A binder for this site on the UPF0235 protein CRD36_13150, from Alphaproteobacteria, had to cover a helical surface of mixed charge. Acidic side chains lay near an arginine and a histidine, with small nonpolar patches alongside, and covering a charged group generally costs energy unless a partner replaces the water around it.

Target sequence: MPLTPQEKGVRLAIRLTPKASKNGFGAVEQTADGGAQVKAYVTTVPEDGKANKSLIKLLSKALKIPASQISVASGQTNRNKQILFDGAPDELMRRLGHWIEDLTP

Starting antibody Fv: VH: EVQLVQSGAEVKEPGSSVKVSCKASGGNFRRRAFSWVRQAPGQGLEWMGVIDLIKRTTNYAQKFQGRVTITADESTTTVYMELSSLRSDDTALYYCARQFSFYNSKGQLIALLDPWGQGTLVTVSS VL: AIRMTQSPSSLSASVGDRVTITCRASQSIGTSLNWYQQKPGKAPKVLIYGVTTLESGVPSRFSGSGSGTDFTLTISRLQPEDFATYYCQQHYSSELSFGGGTKVEIK

Structure prediction before any mutation:
Amino acid sequence: MPLTPQEKGVRLAIRLTPKASKNGFGAVEQTADGGAQVKAYVTTVPEDGKANKSLIKLLSKALKIPASQISVASGQTNRNKQILFDGAPDELMRRLGHWIEDLTP
Amino acid sequence: EVQLVQSGAEVKEPGSSVKVSCKASGGNFRRRAFSWVRQAPGQGLEWMGVIDLIKRTTNYAQKFQGRVTITADESTTTVYMELSSLRSDDTALYYCARQFSFYNSKGQLIALLDPWGQGTLVTVSS
Amino acid sequence: AIRMTQSPSSLSASVGDRVTITCRASQSIGTSLNWYQQKPGKAPKVLIYGVTTLESGVPSRFSGSGSGTDFTLTISRLQPEDFATYYCQQHYSSELSFGGGTKVEIK
């Protein structure tokens, strides 16, 4: 389960691969600690926060959530990131849950 | 984003069968579950069964076990419900609905029927 | 199957009234209960899920409560658009079931 509800939003666990051949999302994968994360791919380089900005833009477009409501909560320089979505937790859990269901195998 | 469009109204003789289609668009059909729910004129909602395309399972309400068959065609993104041995009290509006399961902010599993198709009227002549 | 008993089956009310609808399960279902609203000629739509959570766009005059076997839907100040039929639905079992419905009519 890559989603963690918060008081004022939801955290999403992401494994980001920069310099990919295309932008996109992969499957949910289990982590060694028993958690889960969504694989994400951006074509941008990992320098100067460029990959993070591209990830936020990609998420904003995919989920139709304003980029201003999306931030990197942890892992600014790590491929394993926690992304914070600001908003009503129940609505976000439902919307992100729907989106995760639609991610291909 | 998900839309469900059903086949048109049907008039059937007692003892025959009906097969209603539900064309789904939007998102990943192969990761969906679909329920069928009927509503007789002036009556309440009655759940008939579900097909779960992730688990590749069906589950039918006991009342309809042996008479209902729910199938899916991935190439046309269409779900079907077939009801056999029709009788006059099977006259109803038949809905397909996507069954969506997710966790809420308290970690509880929710299962909803959303969205619904427009319904298909099946009339069994007496 | 888990039997869901709604009461009343119908009620008449005026705009501004407080309306209370009850739903009883034949066994404990925890909080695995949703409410739907259906207007004539239309498919049902989700109103409340997980007993208490309002669907997006549902006005705050709607509220839900309960756990176990007894559940309540309340409309605190009935509006003209609230005249509809309301259904509870359990999902504790893999065999879903609905209550019989409560038709809310104009007095």

Every structure and outcome here was predicted by computer, and none was measured. HC and LC mark the binder's heavy and light chains, each numbered sequentially.

At the start, HC Arg32 and HC Arg98 faced the target's Glu101, with HC Arg32 also reaching target Asp102. HC Asp114 and LC Glu55 paired with target Arg94, while CDR-H3 lay along the helical surface as far as target Pro89 and Asp90.

Per the model, binding moved downward with methionine in place of HC Arg98. The arginine in CDR-H3 had made a salt bridge to target Glu101 and a hydrogen bond to His98; methionine, long but uncharged, only grazed that histidine. HC Arg32 also lost its bridge to target Glu101, and HC Phe100 its packing against target Gly97 and Glu101, suggesting that Arg98 helped seat its neighbours. The starting design was kept.

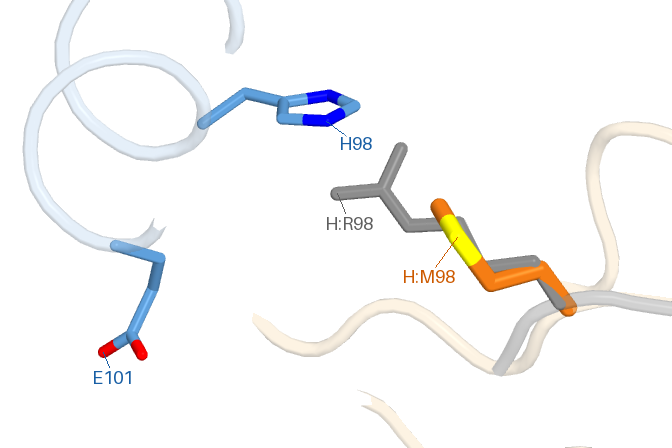
Methionine in place of HC Arg98 near target His98 and Glu101, with the old side chain gray, the new one orange and target residues blue. These views use one predicted model apiece and draw its polar contacts as dashes; only those that persist from model to model count as bonds in the text.

With aspartate in place of HC Arg98 and leucine in place of LC Thr53, the mutant ended up with far worse predicted binding than the starting design. It could not be reliably placed on the target. Aspartate probably brought repulsion where arginine had paired with target Glu101, and leucine added greasy bulk where the CDR-L2 threonine had rested against target Asp90. Either could have contributed.

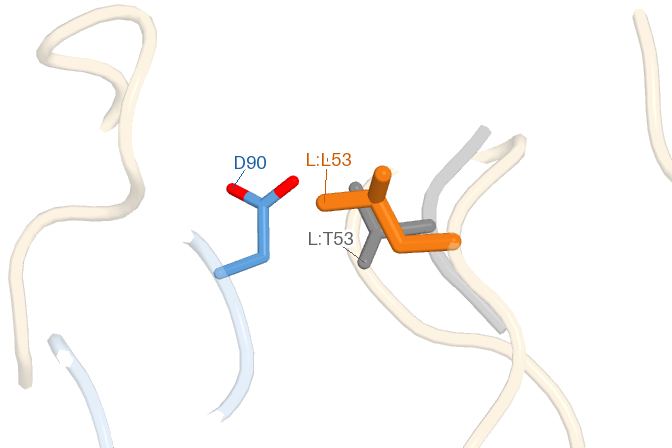
Leucine in place of LC Thr53, beside target Asp90.

Predicted affinity diminished sharply with serine in place of both HC Arg32 and LC Thr53. No dependable bound structure emerged. Serine had neither the reach nor the charge to reproduce the CDR-H1 arginine's salt bridges to target Glu101 and Asp102. That seemed the larger sacrifice, although the threonine beside target Asp90 also lost a methyl group.

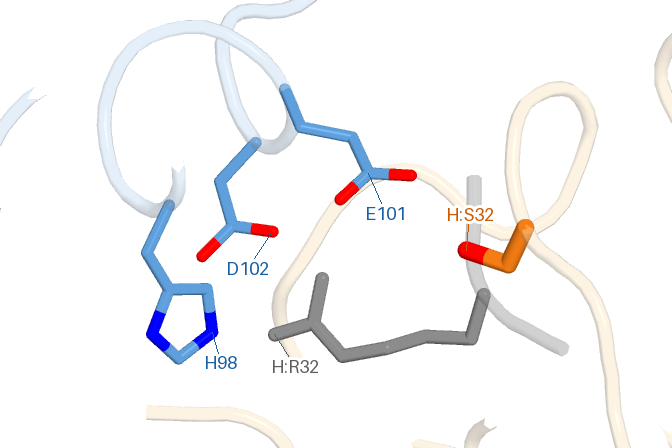
Serine in place of HC Arg32, with target His98, Glu101 and Asp102.

Histidine in place of HC Arg32, together with tryptophan in place of HC Phe100, was predicted to weaken binding greatly. The mutant's position on the target was uncertain. Histidine, shorter and mostly neutral, was an unlikely substitute between two carboxylates. Tryptophan may also have been too large where phenylalanine had lain against target Gly97, His98 and Glu101.

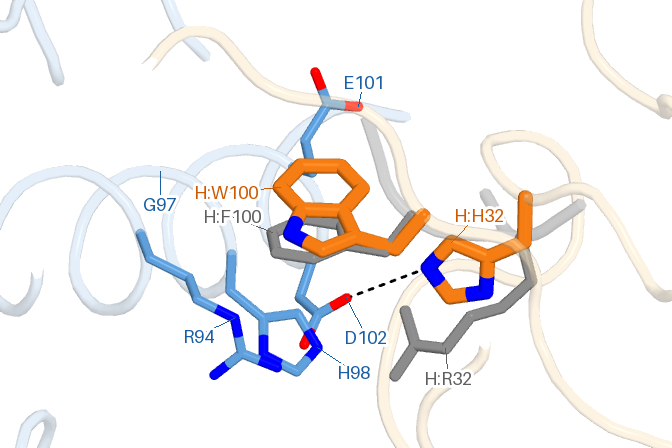
Tryptophan in place of HC Phe100 and histidine in place of HC Arg32, with target Arg94, Gly97, His98, Glu101 and Asp102.

The modelled outcome of aspartate in place of HC Asn104, with serine in place of LC Thr53, was a large loss. The CDR-H3 asparagine had only brushed target Asp90 and Met93, yet the mutant found no convincing placement. A new negative charge near target Asp90 was a plausible cause, but could not be separated from trimming the threonine that touched the same residue.

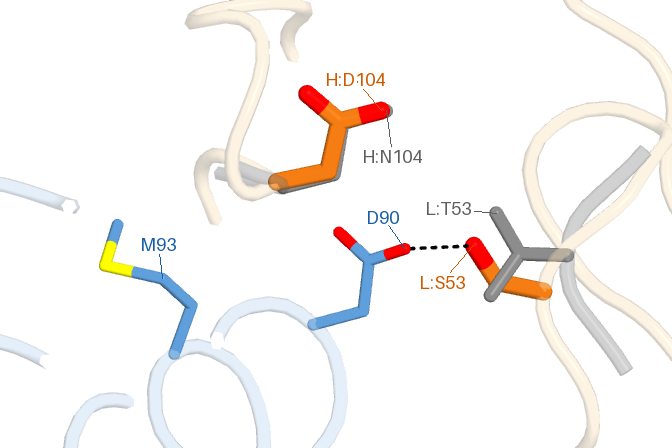
Aspartate in place of HC Asn104 and serine in place of LC Thr53, near target Asp90 and Met93.

With isoleucine in place of HC Leu112 and phenylalanine in place of LC Leu96, modelled binding moved upward. The contacts did not explain this. In CDR-H3, leucine had packed against target Arg94 and isoleucine hardly met it, while neither residue at the CDR-L3 position touched the target consistently. An effect on packing within the antibody was conceivable. Both replacements were carried forward in the best design so far.

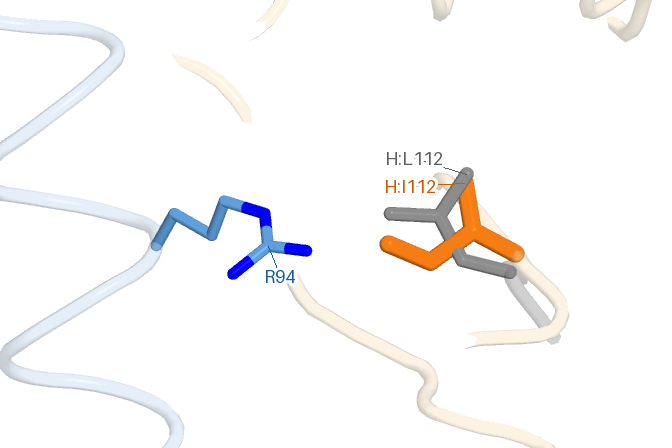
Isoleucine in place of HC Leu112, beside target Arg94.

As for serine in place of both HC Arg30 and HC Arg32, the binder was expected to bind far worse than the best design so far. Its docking became unreliable. HC Arg30 had held no lasting contact, so losing the HC Arg32 bridges to target Glu101 and Asp102 was the likelier cause, though both replacements removed positive charge near an acidic patch.

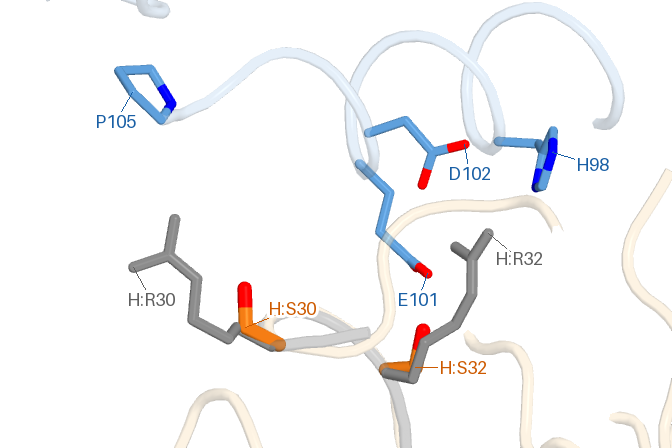
Serine in place of HC Arg30 and HC Arg32, laid onto the earlier design's pose, with target His98, Glu101, Asp102 and Pro105.

Computed affinity was much diminished by tyrosine in place of HC Arg32 with serine in place of HC Asp114. No trustworthy complex was obtained. The mutant gave up charge pairing on both sides of the site, from CDR-H1 to target Glu101 and Asp102 and from CDR-H3 to target Arg94. Neutral hydroxyls presumably could not compensate, but the cost of each replacement remained unknown.

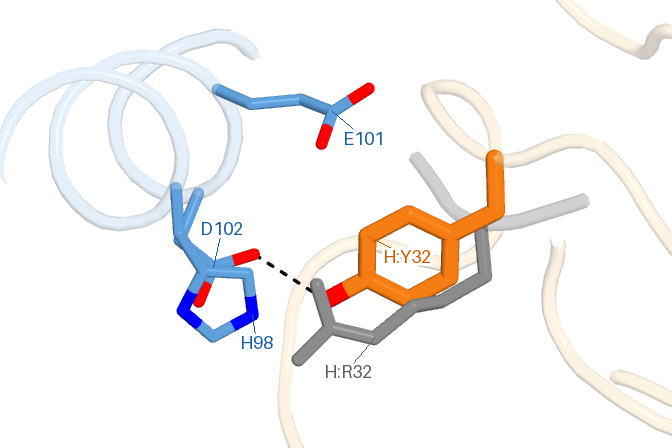
Tyrosine in place of HC Arg32, with target His98, Glu101 and Asp102.

Tyrosine in place of both HC Arg31 and HC Phe100 was predicted to weaken binding severely. The model could not settle on a bound arrangement. In the best design so far, the CDR-H1 arginine had hydrogen-bonded to the backbone of target Glu101 and packed against Glu101 and Thr104. A rigid ring may have fitted poorly there, or the hydroxyl added at HC position 100 may have lacked room near target Gly97 and His98.

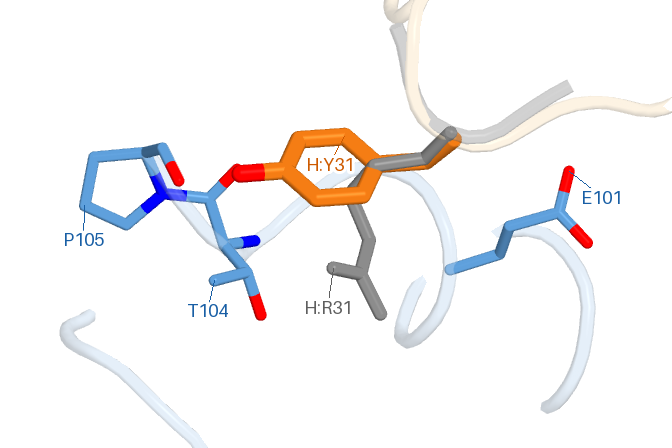
Tyrosine in place of HC Arg31, laid onto the earlier design's pose, with target Glu101, Thr104 and Pro105.

For predicted engagement of the target, tyrosine in place of HC Arg32 with leucine in place of LC Ser56 brought a heavy loss. How the mutant would sit was unclear. The CDR-L2 serine had merely skimmed target Glu91, so suspicion fell mainly on the missing arginine and its bridges to target Glu101 and Asp102, without clearing the leucine.

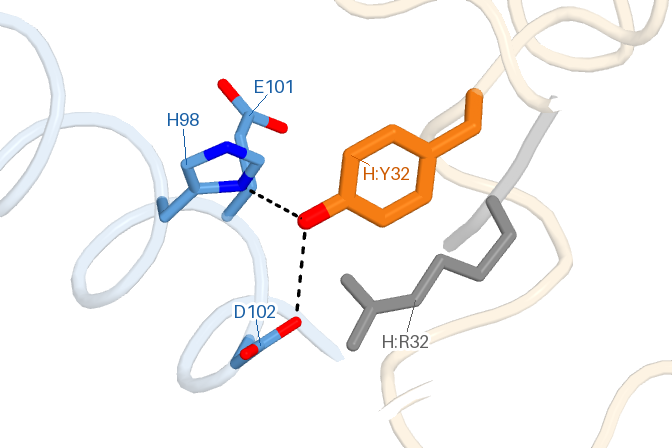
Tyrosine in place of HC Arg32, near target His98, Glu101 and Asp102.

Per the model, binding rose with isoleucine in place of HC Gly107. The CDR-H3 glycine had made no persistent contact, whereas isoleucine packed against Pro5 in a strand of the target. HC Arg31 also gained a hydrogen bond to the backbone of target Thr104. The branched hydrocarbon probably suited proline's nonpolar ring, extending the interface while leaving the charge pairs intact. This replacement joined the best design so far.

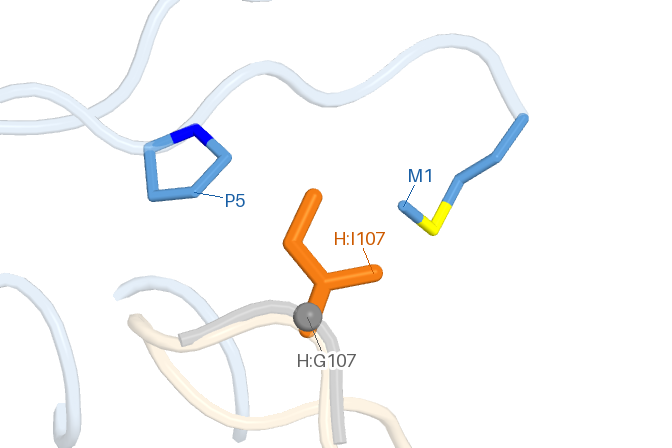
Isoleucine in place of HC Gly107, with target Met1 and Pro5.

With glycine in place of HC Ser105, the binder ended up binding far worse in the prediction. It no longer had a well-defined position. The CDR-H3 serine had packed against target Pro89 and Asp90, hydrogen-bonding to the latter through both backbone and side chain. Glycine removed the hydroxyl and may have loosened the loop enough to disturb the backbone bond too.

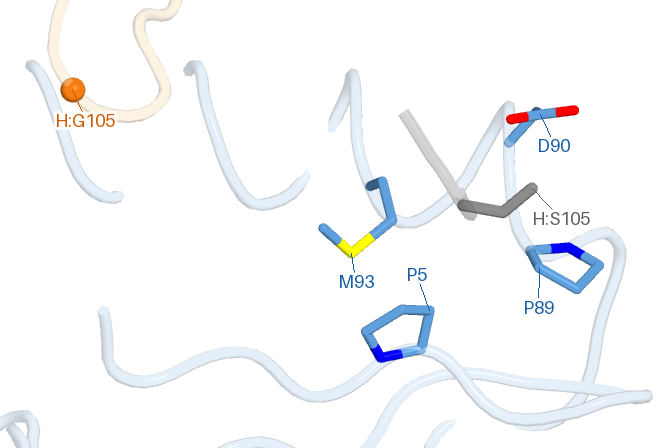
Glycine in place of HC Ser105, laid onto the earlier design's pose, with target Pro5, Pro89, Asp90 and Met93.

Predicted affinity improved over the best design so far with serine in place of HC Arg31 and lysine in place of LC Tyr92. Arginine had by then been hydrogen-bonding to the backbone of target Thr104 and Pro105 and leaning on Thr104. Serine instead lay against target Glu101 and bonded to its backbone. HC Ile54 gained packing on target Thr104, while HC Phe100 lost its contact with Glu101. The smaller residue may have let the heavy chain settle differently, but the CDR-L3 replacement could also have contributed, despite making no regular contact before or after. Both were carried forward.

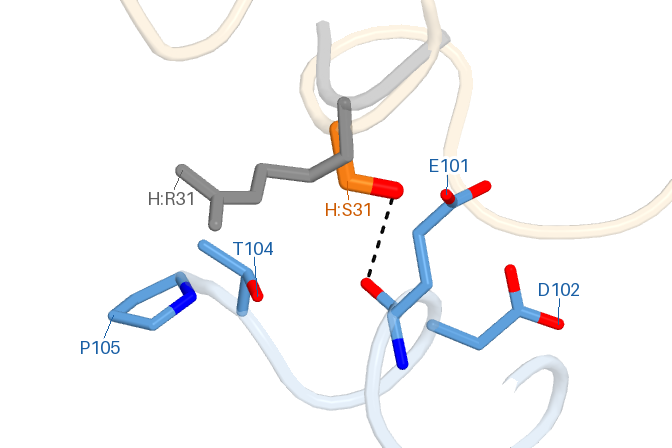
Serine in place of HC Arg31, with target Glu101, Asp102, Thr104 and Pro105.

Leucine in place of HC Asn104 was predicted to weaken binding drastically. No credible complex formed, although asparagine had only lightly touched target Pro5, Asp90 and Met93. Such faint contacts hardly explained the loss. Since the earlier aspartate mutant also fared badly, the neutral amide may have supported the shape of CDR-H3.

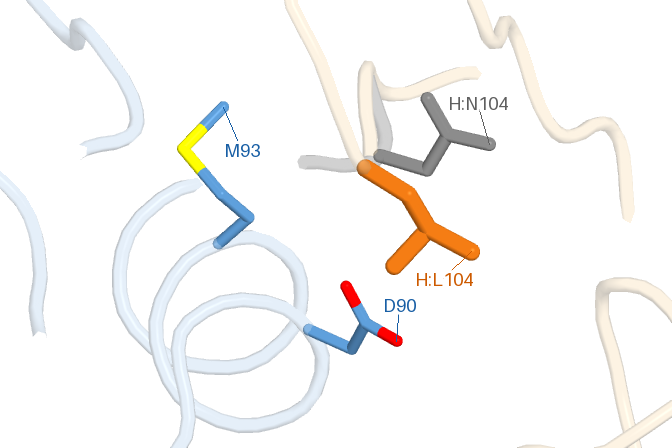
Leucine in place of HC Asn104, near target Asp90 and Met93.

The computed outcome of aspartate in place of HC Phe102 was a steep loss. The binding orientation became uncertain. The CDR-H3 phenylalanine had packed against target Arg94, which already had acidic partners in HC Asp114 and LC Glu55. Another carboxylate probably crowded like charges together while removing the broad surface that had covered the arginine.

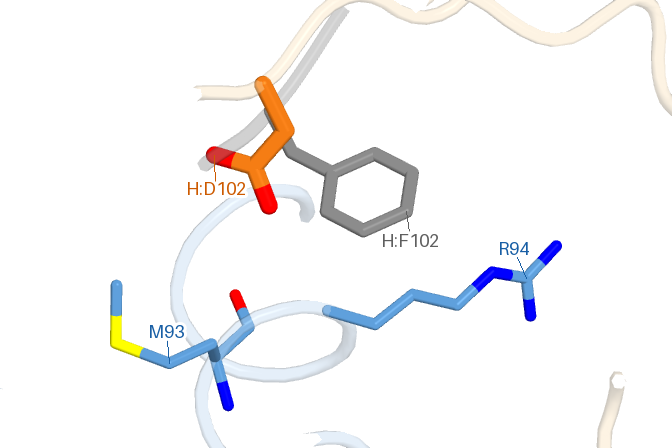
Aspartate in place of HC Phe102, laid onto the earlier design's pose, with target Met93 and Arg94.

The best design overall carried HC Ser31, Ile107 and Ile112 with LC Lys92 and Phe96. It was predicted to bind far better than the start, with a confidently modelled interface.

Final design: VH: EVQLVQSGAEVKEPGSSVKVSCKASGGNFRSRAFSWVRQAPGQGLEWMGVIDLIKRTTNYAQKFQGRVTITADESTTTVYMELSSLRSDDTALYYCARQFSFYNSKIQLIAILDPWGQGTLVTVSS VL: AIRMTQSPSSLSASVGDRVTITCRASQSIGTSLNWYQQKPGKAPKVLIYGVTTLESGVPSRFSGSGSGTDFTLTISRLQPEDFATYYCQQHKSSEFSFGGGTKVEIK

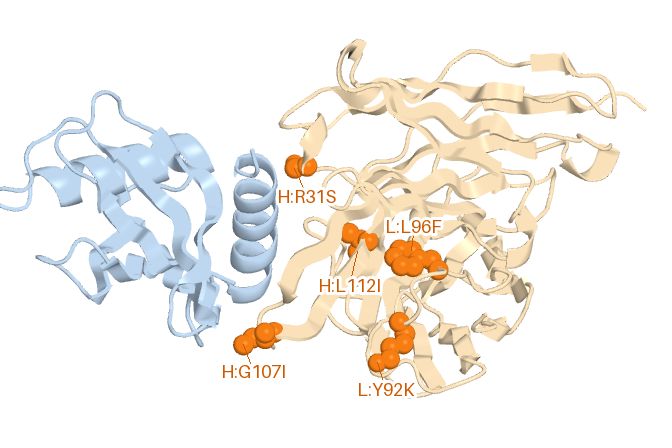
The whole final complex, with the target pale blue, the binder pale orange and side chains that differ from the start as orange spheres.

Taken together, the predictions favored arginine at HC positions 32 and 98, facing the target's Glu101, Asp102 and His98. Every mutant lacking either scored a predicted loss, though only HC Arg98 was replaced alone. Around target Arg94, they favored aromatic cover from HC Phe102, with HC Asp114 and LC Glu55 supplying charge and LC Tyr49 packing alongside. Near target Asp90, they favored small, neutral polar residues: HC Ser105, HC Asn104 and, less certainly, LC Thr53.

At the edges, the predictions rewarded nonpolar packing from HC Ile107 on target Pro5 and accommodated serine at HC position 31. They argued against stripping charge from the arginine pair, adding acids near the target's carboxylates or at HC position 102, and treating HC Asn104 as free to change. Enlarging HC Phe100 over target Gly97 also looked risky, though that evidence came only from paired replacements.